# Mutating a nanobody against a cold shock protein

The target was a cold shock protein from Austwickia chelonae.

Target sequence: MQASVHRYDEASGKAQVVTDAGEVLTVSATVVRSSGFHRLRIGQRLSLGLDESASVVRISVPGIEPRQSPAGTTPDTA

Starting nanobody, numbered sequentially along the chain: QVQLVESGGGLVQAGGSLRLSCAASGFDSSTDDLGWYRQAPGKEREFVAAIRWSDGTTYYADSVKGRFTISRDNAKNTVYLQMNSLKPEDTAVYYCAVISLRGDGSGRGRAYWGQGTQVTVSS

Modelled complex:
């Protein structure tokens, strides 16, 4: 699942992202840091990892494979 | 019920200017952002610019900073995008957007999209 960073609060480290399907989700500062980011930029493209509750648990750069086209297998990317 | 009506798209030569307008209704002026996303053929929809309706704070993607200006008319519930120094890379369908958060503190919400207006920048 891919999204764009809509807001990023540098003081708190939290982000709001808008998915391509039109959902607005919050990415916690903990998830940003544990995913290997020091900060995010507004408009930055991200791949999202969600848990079963649809909470964001990891983010990554959609780089090598910008959209998953192999049948059902998305690399676990950071 | 959010309604968005874009206008102002068209064909322009590189270096030219266009001004997009979006008349919006049904959004929450205290919590919602209004703005613009765009989608070029074969690419994903990307953020362009937004304005927080409550205080007028503006946000821009790096690729458009210095060239595009977002503004608003509070009385008309209208957001504008002034696009200057246009490049062929700016060619896309431009969508007006409302980014709305639920008022329950969950950090979740919804984006609402207009139908889009085509901007074509020829070299």
């Amino acid at each position: 699942m891919q999204a764009s960073v809509h807001r990023y609060d540098e003081a708190s480290g939290k982000a709001q992202v808008v998915t391509d399907a039109g959902e607005v989700l919050t990415v916690s500062a903990t998830v940003v840091r544990s995913s290997g980011f020091h900060r995010l930029r507004i408009g930055q493209r991200l791949s999202l990892g969600l848990d079963e509750s649809a909470s964001v648990v990891r983010i990554s750069v959609p780089g090598i494979e910008p959209r998953q086209s192999p049948a059902g297998t998305t690399p676990d990317t950071a | 019920q959010v309604q968005l009506v874009e206008s102002g798209g068209g064909l322009v030569q590189a270096g030219g200017s266009l001004r997009l307008s979006c008349a919006a209704s049904g959004f929450d002026s205290s919590t919602d952002d209004l703005g613009w996303y765009r989608q070029a053929p074969g690419k994903e929809r990307e953020f362009v610019a937004a304005i927080r309706w409550s205080d007028g704070t503006t946000y821009y993607a790096d690729s458009v900073k210095g060239r595009f200006t977002i503004s608003r008319d509070n009385a008309k519930n209208t957001v504008y995008l002034q696009m200057n120094s246009l490049k062929p890379e700016d060619t896309a369908v431009y969508y007006c957007a409302v980014i709305s958060l639920r008022g329950d503190g969950s950090g979740r919400g919804r984006a609402y999209w207009g139908q889009g207006t085509q901007v074509t920048v020829s070299s």

Every structure and every effect on binding described here was predicted by computer, not measured.

## Trial 1: p.Ser100Ile and p.Leu101Met

With p.Ser100Ile and p.Leu101Met in CDR3, the complex was predicted to form about as readily as before. Leu101 had rested against target Gln16 and Val24, whereas methionine lay against His6, Arg7 and Gln16. Either side chain at position 100 only grazed target Val24. The starting nanobody remained the template, the design on which further mutations were made.

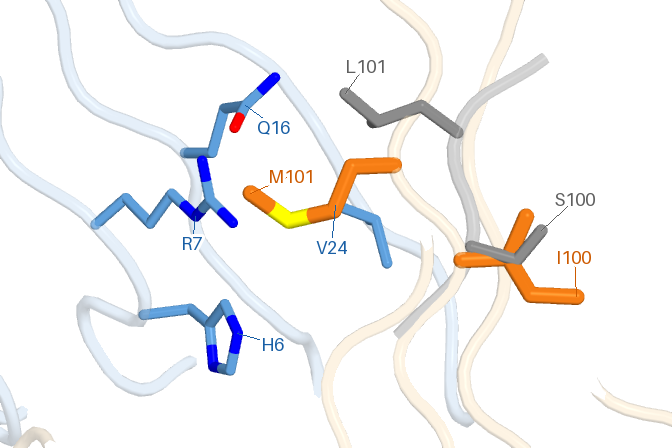
Mutations p.Leu101Met and p.Ser100Ile, with old side chains in gray, new ones in orange, and target His6, Arg7, Gln16 and Val24 in blue. Only one of the repeated predictions is pictured each time, with dashes for its possible hydrogen bonds; the discussion ignores those that don't recur across predictions.

## Trial 2: p.Tyr59Ser and p.Gly109His

Compared with the template, p.Tyr59Ser in CDR2 plus p.Gly109His in CDR3 was predicted to preserve affinity. The smaller Ser59 still met target Ile42. His109 kept the backbone hydrogen bond with target Val24 and added packing there, but binder Leu101 left Val24 and binder Gly107 lost its bonding to target Thr26. Neither mutation was kept.

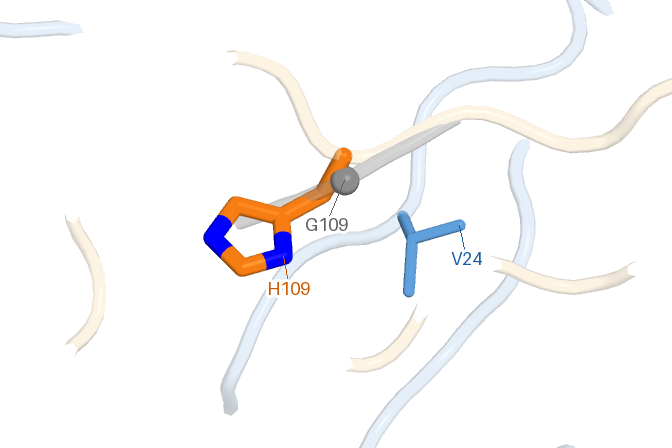
Mutation p.Gly109His beside target Val24.

## Trial 3: p.Gly103Phe

The sequence containing p.Gly103Phe was modelled as binding about as tightly as the template, which stayed in place. Neither residue at this CDR3 position made steady contact with the target. Elsewhere, binder Arg108 gained packing against target Leu25, while backbone hydrogen bonds to target Arg45 and Thr26 disappeared.

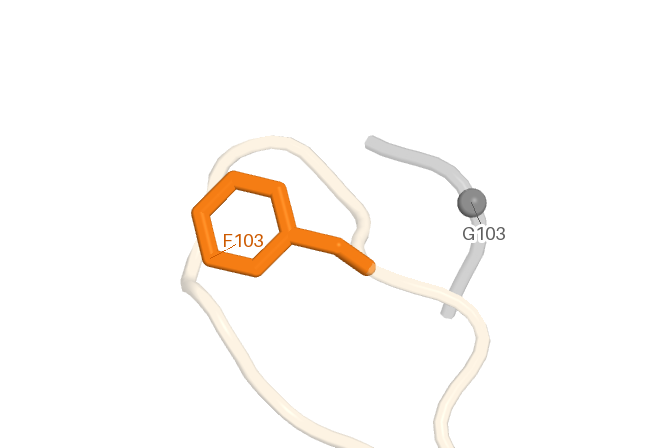
Mutation p.Gly103Phe, with the old binder overlaid on the new pose and no target residue near enough to draw.

## Trial 4: p.Ile99Phe and p.Gly109Ser

With p.Ile99Phe and p.Gly109Ser in CDR3, predicted binding deteriorated, and the pair was dropped. Ile99 had nestled among target His6, Val18 and Val24, and Gly109 had bonded to the Val24 backbone. The mutant could not be placed reliably, so its contacts offered no explanation, although an aromatic ring may fit poorly where isoleucine sat.

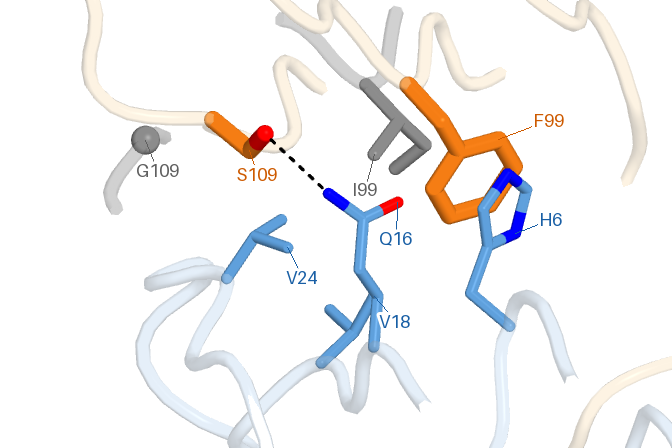
Mutations p.Ile99Phe and p.Gly109Ser with target His6, Gln16, Val18 and Val24.

## Trial 5: p.Ala50Ile and p.Ile99Lys

Swapping in p.Ala50Ile and p.Ile99Lys left a far weaker predicted binder, which was discarded. Ala50 in CDR2 had only brushed target His6, and the mutant's placement was uncertain. Burying a lysine charge against target Val18 and Val24 would plausibly be costly, but added bulk at position 50 could also have contributed.

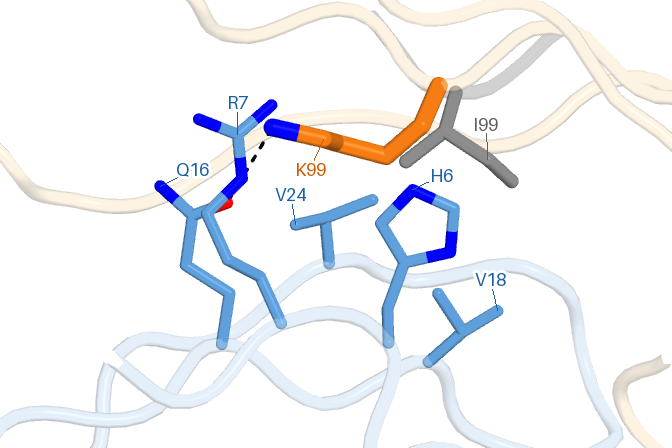
Mutation p.Ile99Lys with target His6, Arg7, Gln16, Val18 and Val24.

## Trial 6: p.Asp33Tyr and p.Gly109Ala

For p.Asp33Tyr with p.Gly109Ala, computed affinity was sharply down, so the template stood. Asp33 in CDR1 had hydrogen-bonded to target His6 and formed a salt bridge with target Arg7. No dependable arrangement emerged for the mutant. Uncharged tyrosine cannot make that bridge, a likely cost, though alanine's effect was not separated out.

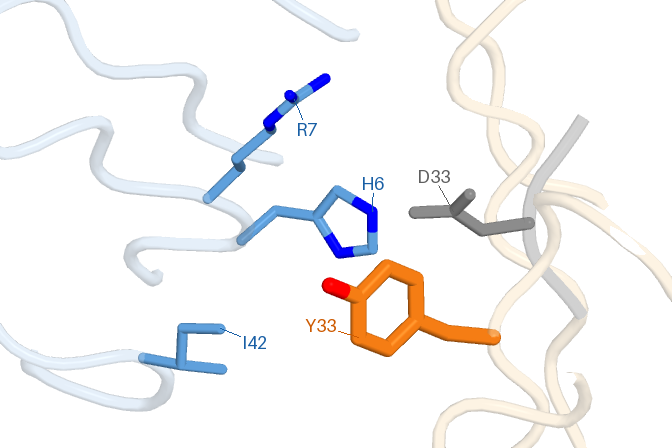
Mutation p.Asp33Tyr with target His6, Arg7 and Ile42.

## Trial 7: p.Tyr59Asn and p.Ser100Arg

After p.Tyr59Asn and p.Ser100Arg, the complex was predicted to form more readily, and this design became the template. The direct contacts did not explain the gain: Asn59 met target Ile42 as tyrosine had, and Arg100, like serine, merely skimmed target Val24. CDR3 may have resettled, since its Arg108 gained packing against target Leu25 while its Leu101 left Val24.

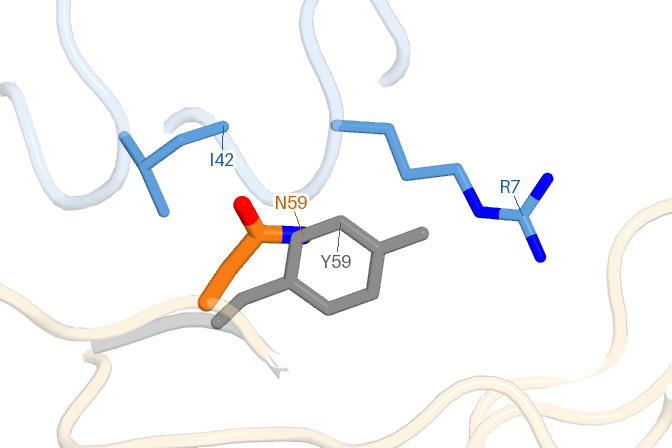
Mutation p.Tyr59Asn with target Arg7 and Ile42.

## Trial 8: p.Arg52Asp and p.Asn59Tyr

Relative to the new template, p.Arg52Asp with p.Asn59Tyr was predicted to leave affinity about level. Arg52 in CDR2 had held a positive charge close to target Arg7. Aspartate replaced this with a salt bridge, and the restored Tyr59 leaned on target Arg7 and Ile42. The better charge match brought no evident net benefit, and neither mutation was retained.

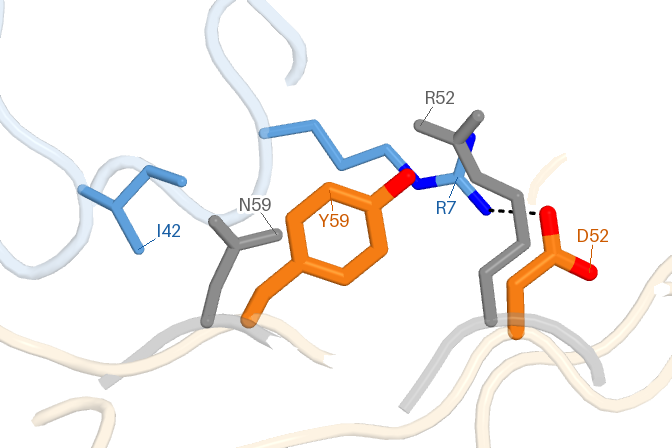
Mutations p.Asn59Tyr and p.Arg52Asp with target Arg7 and Ile42.

## Trial 9: p.Ala111Ser

The sequence containing p.Ala111Ser was predicted to bind more tightly and became the template. Ala111 in CDR3 had bonded backbone to backbone with target Gly22, whereas serine reached that backbone through its side chain. A small hydroxyl group seemed to suit this spot. New hydrogen bonds from binder Arg45 to target Asp20, and from binder Gly105 to target Gln16, may also have helped.

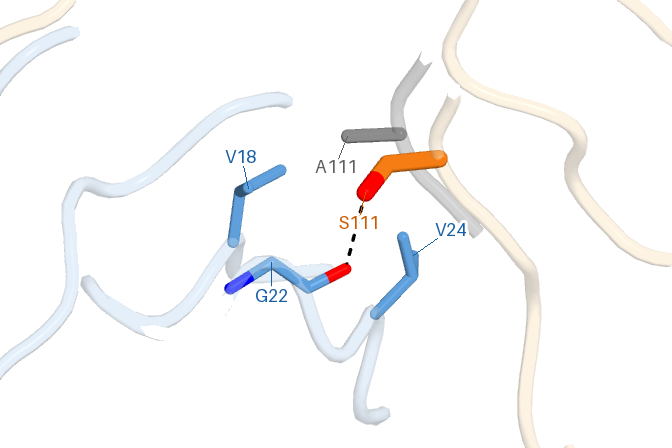
Mutation p.Ala111Ser with target Val18, Gly22 and Val24.

## Trial 10: p.Arg108Ile

With p.Arg108Ile in CDR3, modelled binding worsened, and the mutation was rejected. Isoleucine preserved the packing against target Leu25 but could not replace arginine's salt bridge with target Glu23, suggesting that the charge mattered. Framework Arg45 of the binder also lost its hydrogen bond to the target's Asp20 backbone.

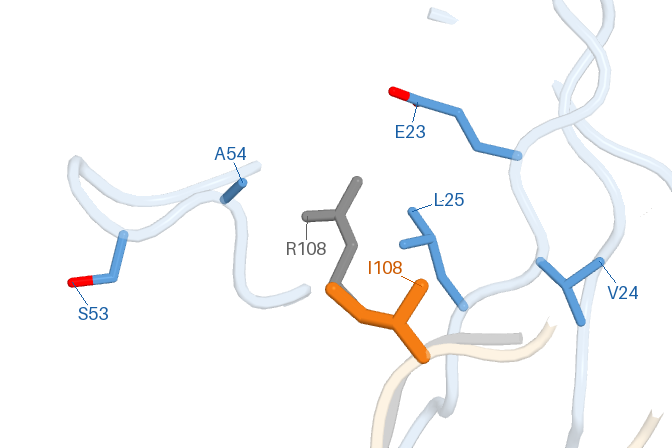
Mutation p.Arg108Ile with target Glu23, Val24, Leu25, Ser53 and Ala54.

## Trial 11: p.Arg52Lys and p.Arg108Ile

Introducing p.Arg52Lys and p.Arg108Ile gave a weaker predicted binder, leaving the template unchanged. Lys52 behaved like arginine, lying against target Arg7 despite their like charges. Ile108 again lacked the bridge to target Glu23, probably the main cost, and hydrogen bonds to target Asp20, Gln16 and Thr26 were lost too.

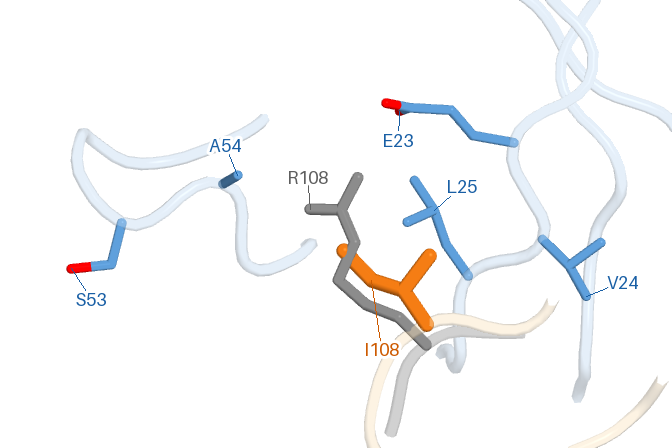
Mutation p.Arg108Ile near target Glu23, Val24 and Leu25.

## Trial 12: p.Gly105Asp and p.Arg108Ile

For p.Gly105Asp with p.Arg108Ile, expected affinity was down, and the pair was set aside. The backbone of Gly105 in CDR3 had bonded to target Gln16, whereas aspartate only grazed target Lys14 and Thr26. Losing the bridge to target Glu23 could account for the decline, leaving the effect of Asp105 unclear.

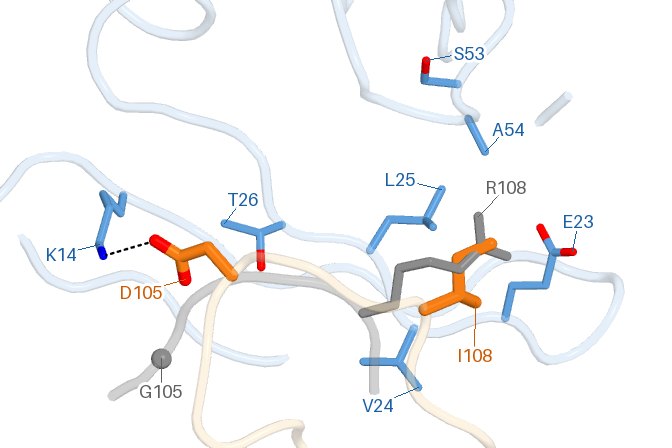
Mutations p.Arg108Ile and p.Gly105Asp near target Lys14, Glu23, Leu25 and Thr26.

## Trial 13: p.Arg52Asn

Following p.Arg52Asn, the modelled complex formed about as readily, and the template stood. Asparagine removed the like charge beside target Arg7 but hardly reached that residue, and binder Asp33 stopped packing against target His6. Relieved repulsion may have offset lost packing, or position 52 may simply have mattered little.

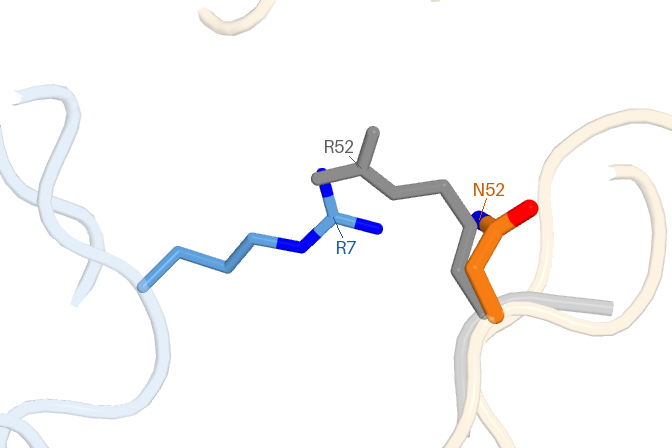
Mutation p.Arg52Asn beside target Arg7.

## Trial 14: p.Ile99Tyr

Against the template, p.Ile99Tyr was predicted to reduce affinity greatly and was rejected. Tyrosine still met target His6 and Val18 but lost Val24, while binder framework Tyr37 lost its hold on His6 and Val18. New polar contacts elsewhere did not compensate. Together with the phenylalanine and lysine trials, this single mutation suggested that the site preferred a compact, nonpolar side chain.

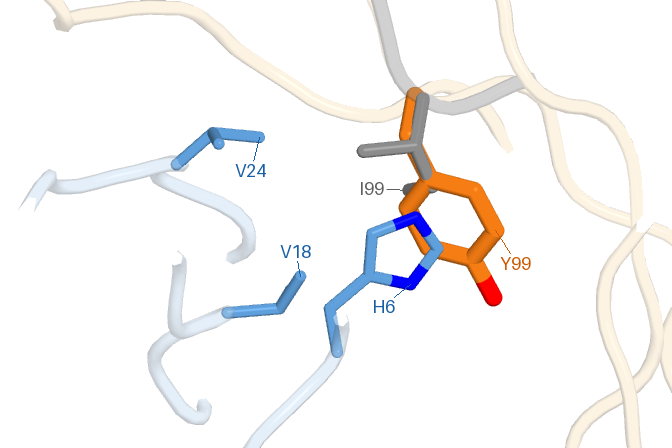
Mutation p.Ile99Tyr with target His6, Val18 and Val24.

## Trial 15: p.Arg102Lys and p.Arg108Ile

The sequence containing p.Arg102Lys and p.Arg108Ile was predicted to bind more loosely and was not kept. Position 102 in CDR3 went from no lasting contact to a glancing one with target Gln16. Binder Arg45 kept its bond to target Asp20 this time, pointing to the missing bridge to target Glu23 as the shared weakness of the Ile108 variants.

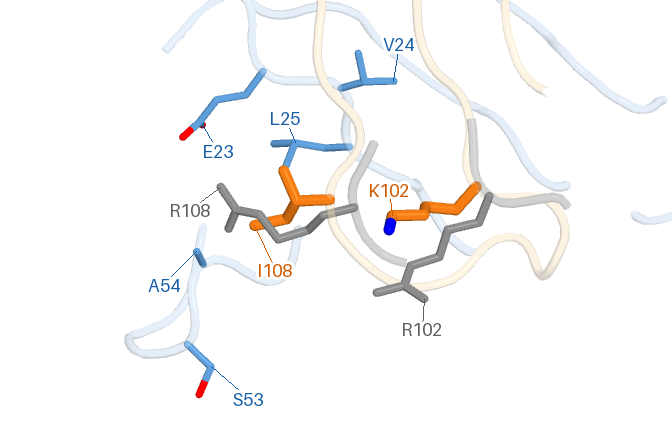
Mutations p.Arg108Ile and p.Arg102Lys with target Glu23, Val24 and Leu25.

## Trial 16: p.Gly103Phe and p.Gly105Asp

With p.Gly103Phe and p.Gly105Asp, predicted binding improved, and both entered the template. Unlike glycine, Phe103 settled against the nonpolar target Val24, while binder Arg108 added packing against target Glu23. Asp105 gave up the bond to target Gln16 and made no steady contact. Phe103 alone had been neutral in trial 3, so its new packing may have depended on Asp105 or on the mutations adopted in between.

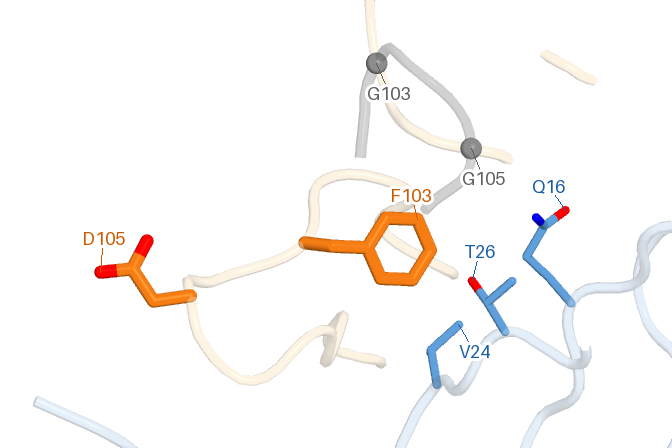
Mutations p.Gly103Phe and p.Gly105Asp with target Gln16, Val24 and Thr26, the old binder overlaid on the new pose.

## Trial 17: p.Asp33Ser and p.Leu101Glu

Swapping in p.Asp33Ser and p.Leu101Glu produced a weaker predicted binder, and neither was adopted. Ser33 kept a hydrogen bond to target His6 but lost the packing there and the salt bridge with target Arg7. Glu101 gave up leucine's contact with target Gln16 and hydrogen-bonded to His6 and Arg7. It did not restore the bridge, which may explain the decline.

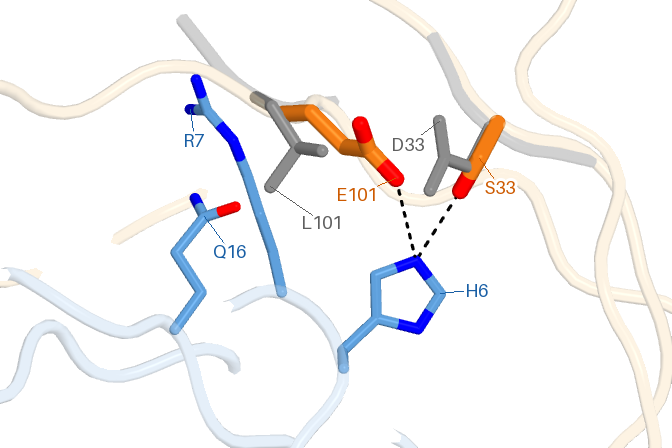
Mutations p.Leu101Glu and p.Asp33Ser with target His6, Arg7 and Gln16, the old binder overlaid on the new pose.

## Trial 18: p.Asp33Asn and p.Gly109Ser

For p.Asp33Asn with p.Gly109Ser, computed affinity fell steeply, and the template was retained. The mutant had no trustworthy placement on the target. Asparagine resembles aspartate but lacks the charge that paired with target Arg7, while serine might have disturbed the backbone bond to target Val24. Their effects could not be separated.

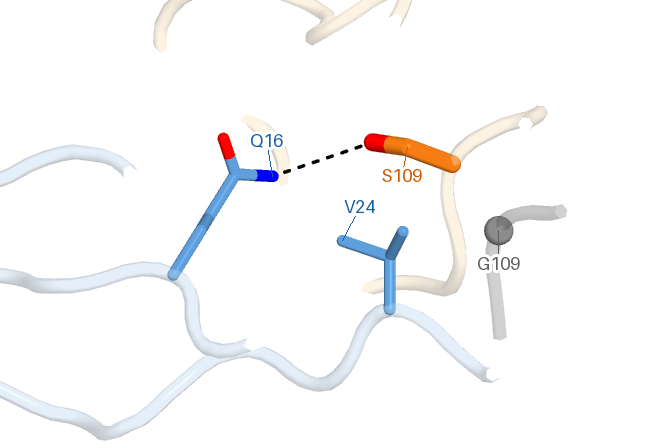
Mutation p.Gly109Ser with target Gln16 and Val24.

## What the predictions favored

The best design came from trial 16 and was predicted to bind far better than the start. It carried p.Tyr59Asn, p.Ser100Arg, p.Gly103Phe, p.Gly105Asp and p.Ala111Ser.

Final sequence: QVQLVESGGGLVQAGGSLRLSCAASGFDSSTDDLGWYRQAPGKEREFVAAIRWSDGTTNYADSVKGRFTISRDNAKNTVYLQMNSLKPEDTAVYYCAVIRLRFDDSGRGRSYWGQGTQVTVSS

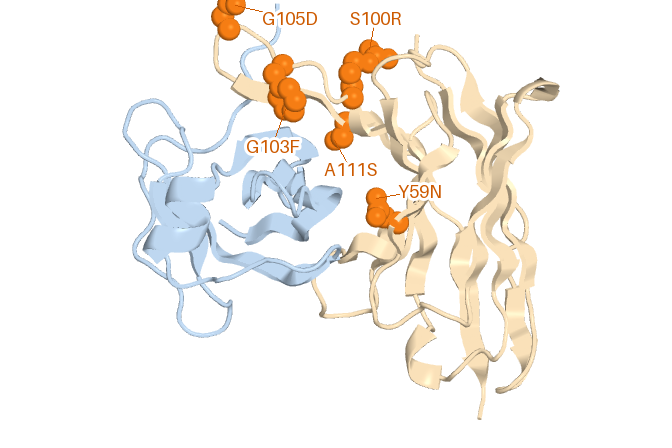
The final complex, with the target in pale blue, the binder in pale orange and side chains that differ from the start as orange spheres.

The predictions favored a nonpolar center flanked by complementary charges. Binder Ile99 fitted against target His6, Val18 and Val24, with acidic Asp33 facing target His6 and Arg7 and basic Arg108 facing target Glu23. They also favored a small hydroxyl at binder position 111 for the target's Gly22 backbone, Phe103 together with Asp105, and Asn59 together with Arg100.

The binder's unmutated framework supplied aromatic packing through Tyr37, Phe47 and Trp113, plus a salt bridge from Asp62 to target Arg41. Binder positions 52 and 59 tolerated varied side chains.

The changes to avoid were an aromatic ring or, less certainly, a charge at binder position 99, loss of the positive charge at 108, and probably loss of the acid at 33, which was only tested in pairs. Glycine remained the cautious choice at 109, where the backbone bonded to target Val24, although a variant with histidine held level.